# Designing a nanobody against a bacterial UBC core domain

This site on a bacterial UBC core domain-containing protein poses a problem of mixed chemistry. Its helices expose valine, isoleucine and leucine among glutamates, lysines and polar loops, so a binder must cover hydrophobic surface while accommodating groups that are costly to strip of water. All structures and outcomes here are computed rather than measured, with each effect judged from a predicted interface.

Target sequence: MTPEVEIAIAELKQVFAEHKIDVDPEDQGGAYVVVHDLGIGERYTPSQTWVGFTINFQYPRSDVYPHFIDPDIHRFDGAGFGQGISGPINWHNRNAIQISRRSNHWNPTHDTAAIKLLKVLEWIRKQ

Starting nanobody: EVQLVESGGGLVQAGGSLRLSCVASGITVSGRVLAWYRQPPGNERDWVATILIRGSGYADSVKGRFTVSRDNAKNTLYLQMNSLEPEDTATYYCWDYSKQIWGQGTLVTVSS

The two are predicted to dock like this:
């Protein structure tokens, strides 16, 4: 992993300290990351999911997206998923649903993989 | 014993400003990952802002209006809230990710 990706992993472990985090280095210096047992709110069943994503070797110059969740997640109200959610798809040997939340104004000096995951979780909870 | 104590809440008119404080004891705020959350009446706690060692992030609803900061000498985390809206009405909580502890909260009421 590049030094910048290692810093991103350390920050994820601080923000999500009570969650299991799987990290698998990517050949060019990035990483595949899975954060387990993240709450997504009572609008979903199950109300928790793992969340997976790739941190590109060019990070922090590149945004962190898309994100991937457990394909067994359904809206409690029976509605289909809205825009920005698609699948099923395979990502890093996992069957998943893809969440495409590209940052409008990614700032390499302030935006981090940990902050991005917090934003994605807030977005999911409010759908 | 680790404690986080929020203060600075109150009644403010829409468009106004407040600064919230979270004074820590039993830990130092320097180098620590800390956050502000808020709980609107009858609702779940919502993420507001997180401060890292090298950066900070904000929920979309507050970006550009709220600023998180710390004063290491006073062992205090701040939330500067500008351009307040009635939708910002909530109890505001300080959160320490490492110790997994909340403060007791400070109520902010924004009137129209």

Numbering runs sequentially along each chain, not by an antibody scheme, and residues belong to the nanobody unless marked as the target's. Each round mutates the incumbent, the best design so far, and is compared with it.

1. A59M lengthens a CDR2 alanine that grazes target E122. The variant underperforms badly in silico. M59 finds no stable contact, suggesting that a long hydrophobic side chain fits poorly beside this charged surface.

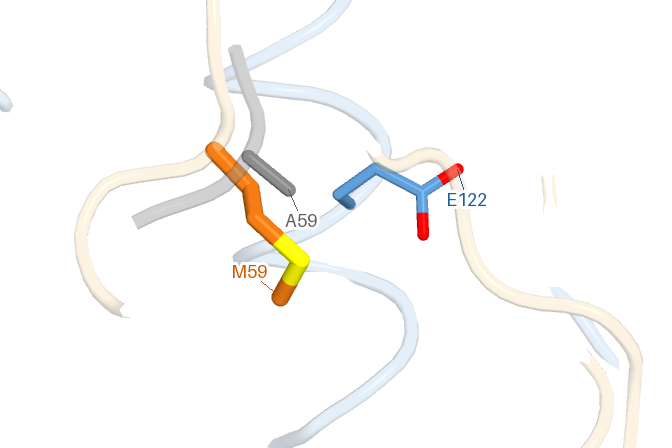
A59M is shown near target E122, with the old side chain gray, the new one orange and target residues blue. Throughout, dashed lines are the polar contacts of just the one model drawn; the text goes by what most predictions agree on, which may be fewer bonds.

2. V33K puts a positive charge in CDR1, where valine rests against target Q14. It is computed to be unfavorable. K33 keeps that contact and adds a hydrogen bond, and new contacts elsewhere include a salt bridge from D60 to target R101. However, T50 leaves target I115 and L52 leaves target T112, so accommodating lysine may shift the interface at a net cost.

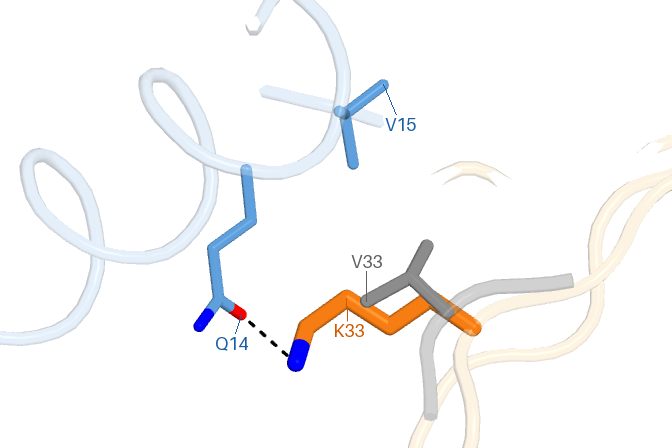
V33K is shown with target Q14 and V15.

3. R54L/G57M makes CDR2 more hydrophobic, where R54 lightly contacts target I7, E11 and T109, and G57 brushes target I115. The pair is computed to be strongly unfavorable. No reliable binding arrangement emerges, so contacts cannot show which mutation is responsible.

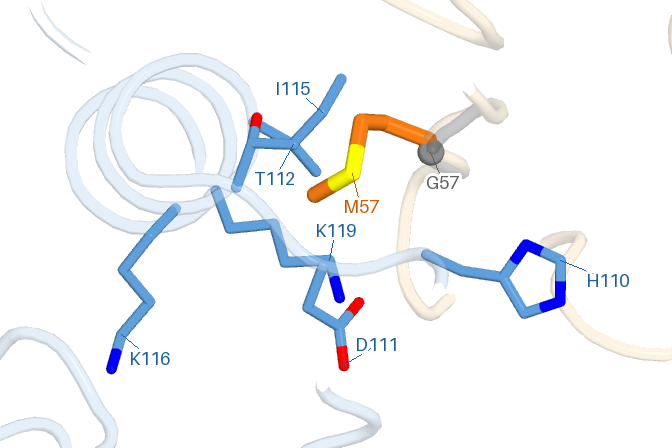
G57M, overlaid on the incumbent's pose, is shown with target H110, D111, T112, I115, K116 and K119.

4. L52F/Y97W enlarges two packing residues: L52 in CDR2 lies against target T112 and I115, and Y97 in CDR3 against target V15. In silico, it underperforms by a wide margin. The nanobody cannot be placed with confidence, perhaps because one or both larger side chains lack room.

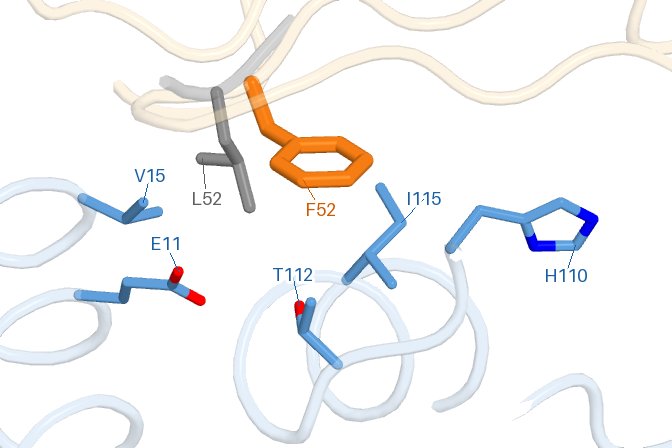
L52F is shown with target E11, V15, H110, T112 and I115.

5. I53A trims a CDR2 isoleucine that only just reaches target Q14. It outperforms the starting design in silico and becomes the incumbent. A53 has no persistent target contact, so no new interaction explains the gain. Shedding bulk may let the loop settle more easily.

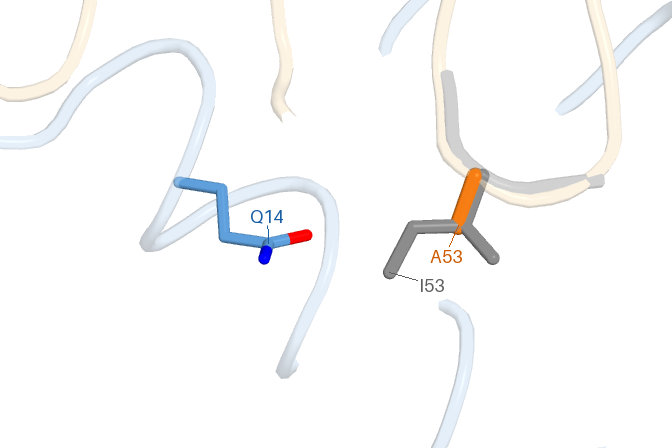
I53A is shown with target Q14.

6. G57S/Y58P alters CDR2 neighbors that skim target I115 and K119, respectively. The computed effect is highly unfavorable. S57 presses against target I115 and hydrogen-bonds to target K119, and R54 gains polar contacts, but framework residues E44 and D46 lose their salt bridges to target R125 and K126. Removing glycine and adding proline both restrict the backbone, which may reposition the nanobody.

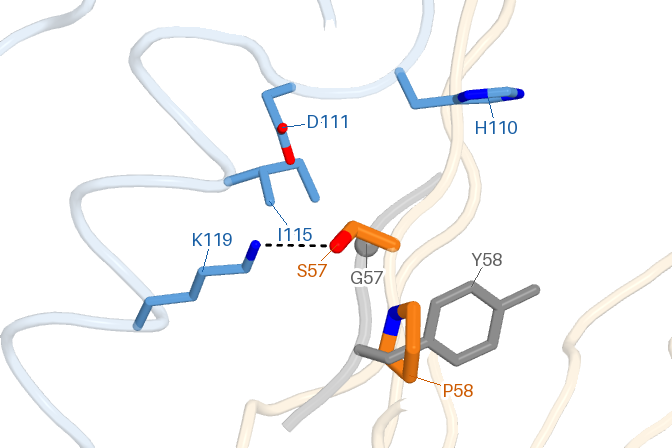
G57S/Y58P is shown with target H110, D111, I115 and K119.

7. G57W/Q100N replaces the glycine beside target I115 and shortens the CDR3 glutamine lying against target E18. This variant underperforms severely in silico, and its placement is uncertain. Tryptophan may crowd the site, or asparagine may fall short of the target.

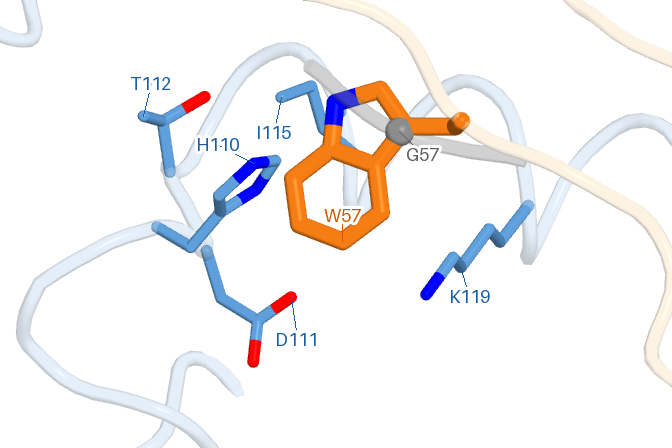
G57W is shown with target H110, D111, T112, I115 and K119.

8. S56A removes the hydroxyl from a CDR2 serine in faint contact with target H110 and I115. The computed outcome is essentially unchanged, and the incumbent stays. Alanine keeps the same light contacts, suggesting that the hydroxyl contributes little.

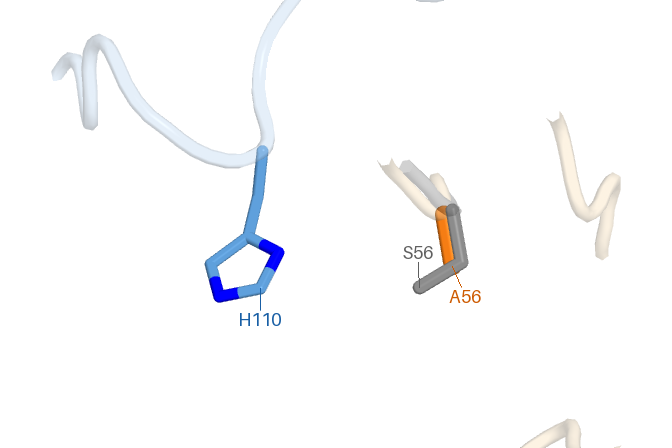
S56A is shown with target H110.

9. A59N substitutes a polar amide for the alanine grazing target E122. It underperforms in silico, although N59 hydrogen-bonds to that glutamate. The bond may not repay the cost of fitting a larger residue and displacing water.

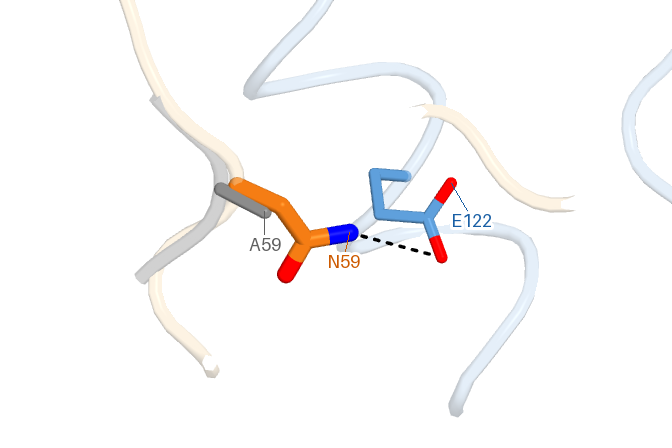
A59N is shown with target E122.

10. Y58F takes the hydroxyl off a tyrosine that scarcely meets target K119. It is computed to be about neutral and is not kept. F58 is just as peripheral, so this hydroxyl also seems dispensable.

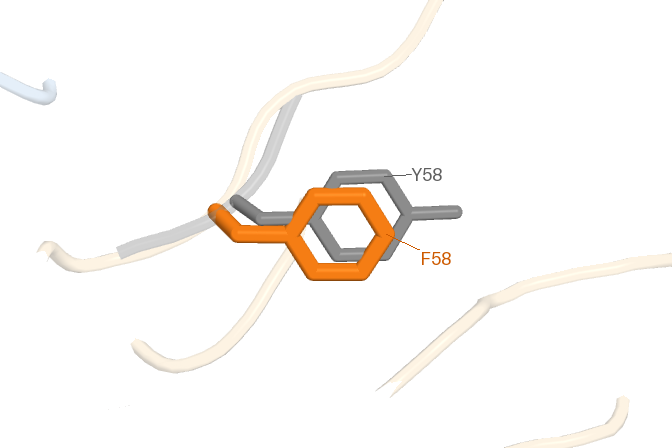
Y58F is shown with no target residue close enough to draw.

11. A59K brings a positive charge to the position bordering target E122. The mutation is computed to be unfavorable. K59 packs against that glutamate and forms a salt bridge, but also approaches the positive target K126. Repulsion may contribute, though the methionine and asparagine results point to size as the shared problem.

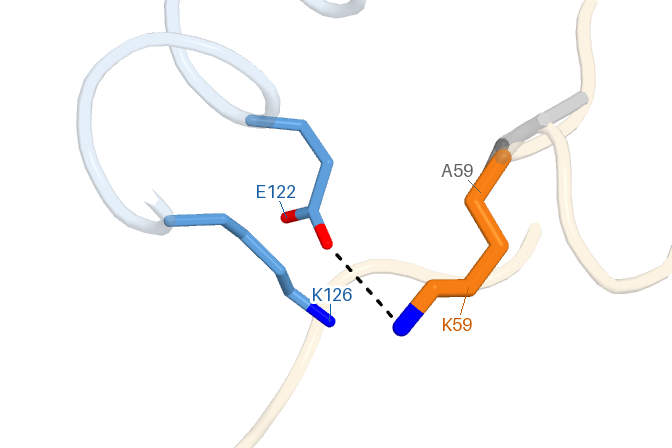
A59K is shown with target E122 and K126.

12. G55T/Y97K replaces a CDR2 glycine brushing target T109 and H110, along with the tyrosine covering target V15. It underperforms heavily in silico. T55 hydrogen-bonds to the backbone of target H110 and K97 still reaches target V15, but T50 and L52 lose contact with target I115 and T112, respectively. Either a stiffer loop or the missing aromatic ring could be responsible.

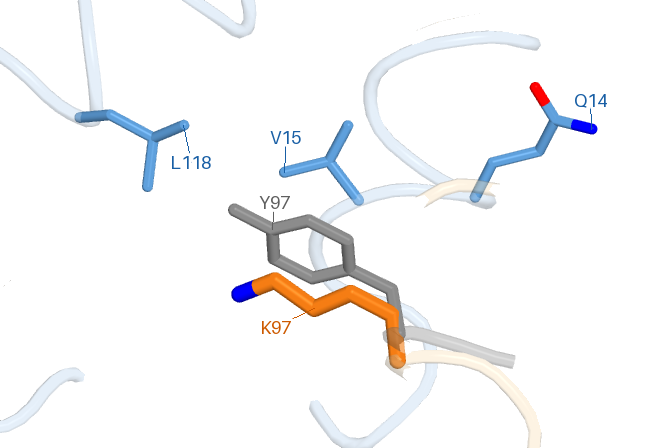
Y97K is shown with target Q14, V15 and L118.

13. V33L/S56T adds one carbon each to the valine against target Q14 and the serine skimming target H110 and I115. Together they are computed to be very unfavorable. Both keep their neighbors, yet T50 comes away from target I115 and L118, and D46 loses its salt bridge to target K126. The added bulk may lever the interface apart elsewhere.

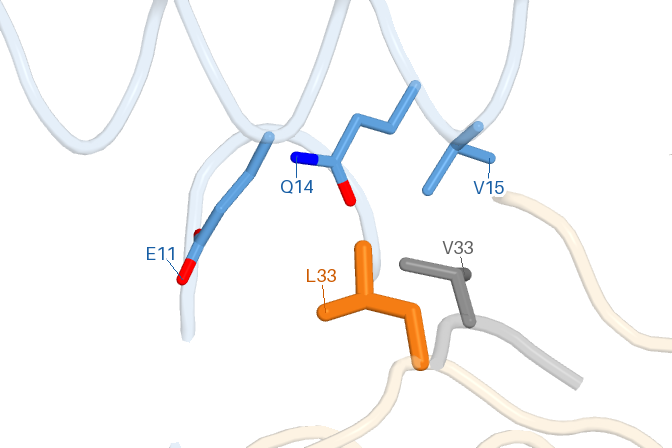
V33L is shown with target E11, Q14 and V15.

14. A59I/Y97R enlarges the alanine near target E122 and exchanges the tyrosine on target V15 for a charged residue. The design greatly underperforms in silico, with no dependable pose. Bulk at position 59 and charge against a hydrophobic valine are both plausible causes.

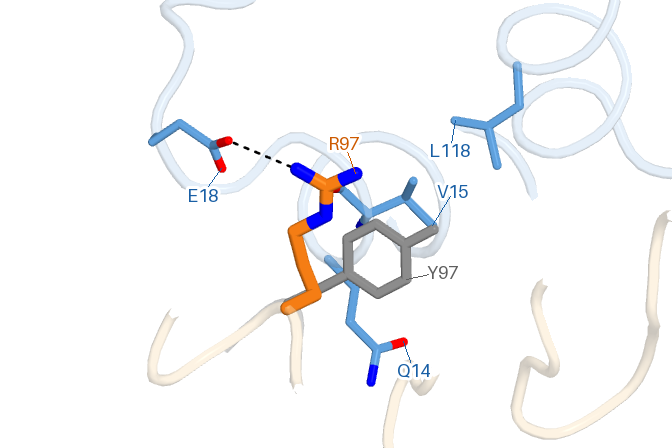
Y97R is shown with target Q14, V15, E18 and L118.

15. V33T swaps the valine against target Q14 for a polar residue of similar shape. It roughly ties the incumbent in silico and is not adopted. A hydrogen bond to that glutamine replaces the packing, apparently an even trade.

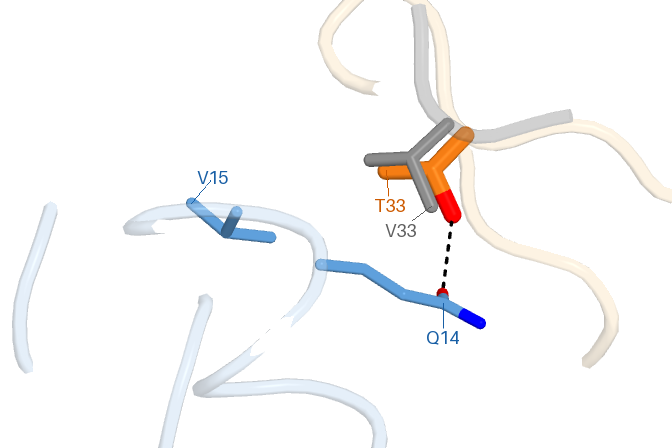
V33T is shown with target Q14 and V15.

16. V33H/Y58S puts a polar ring where valine meets target Q14 and shrinks the tyrosine grazing target K119. The pair is computed to be favorable and joins I53A in the incumbent. H33 both packs against and hydrogen-bonds to target Q14, while S58 stays peripheral. S56 gains a backbone-to-backbone hydrogen bond with target H110 and A59 settles against target E122, although L52 leaves target T112. Histidine may supply lysine's two interactions in a more compact, largely uncharged form, but neither mutation is tested alone.

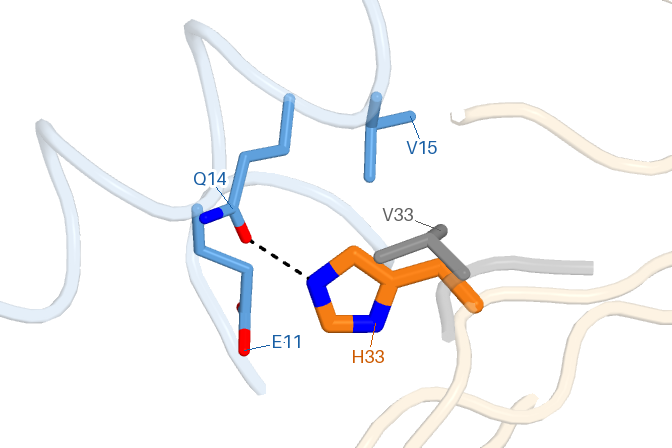
V33H is shown with target E11, Q14 and V15.

17. S58V places a branched hydrophobic residue where serine brushes target K119. It makes little difference in silico, so serine stays. V58 remains marginal, while S61 gains a hydrogen bond to target E122 and T50 loses contact with target I115. Losing that one contact therefore seems insufficient to explain the earlier setbacks.

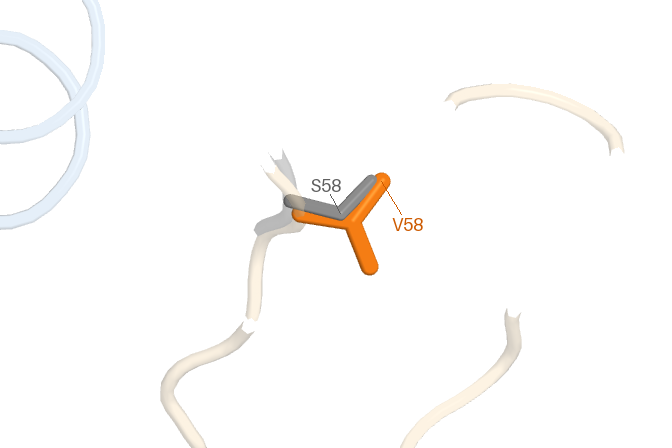
S58V is shown with no target residue near enough to draw.

The best design overall carries V33H/I53A/Y58S. It outperforms the starting nanobody in silico, and its interface is confidently predicted.

Final sequence: EVQLVESGGGLVQAGGSLRLSCVASGITVSGRHLAWYRQPPGNERDWVATILARGSGSADSVKGRFTVSRDNAKNTLYLQMNSLEPEDTATYYCWDYSKQIWGQGTLVTVSS

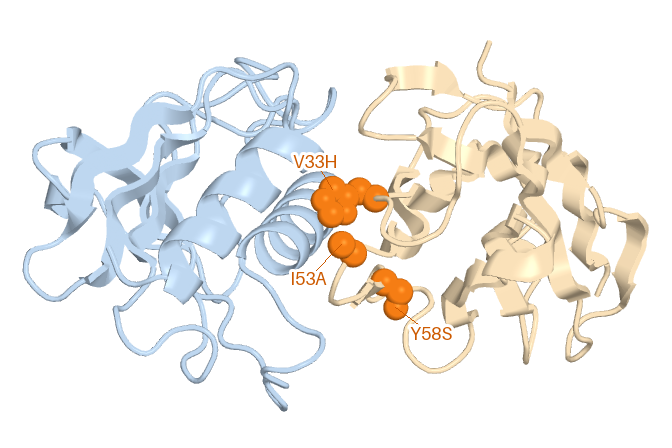
The final complex is shown with the target pale blue, the nanobody pale orange and the V33H/I53A/Y58S side chains as orange spheres.

The predictions favor a hydrophobic center with polar partners around it. W47, T50 and L52 together cover target I115 and L118, while the aromatic Y97 covers target V15 and Q100 lies against target E18. The acidic E44 and D46 pair with target R125 and K126. These residues carry the modelled interface, though none is mutated on its own.

At position 33, the favored design has a compact polar ring that both packs against and hydrogen-bonds to target Q14. In CDR2, the predictions prefer alanine at 53 and 59, accept serine or alanine at 56, and tolerate aromatic or small residues at 58.

They disfavor enlarging A59, even when that adds a hydrogen bond or salt bridge. Replacing G55, G57 or Y97, enlarging L52 and putting proline at 58 also look risky, though that evidence comes only from paired mutations. A new contact is best weighed against the packing and salt bridges that the rest of the nanobody is predicted to lose.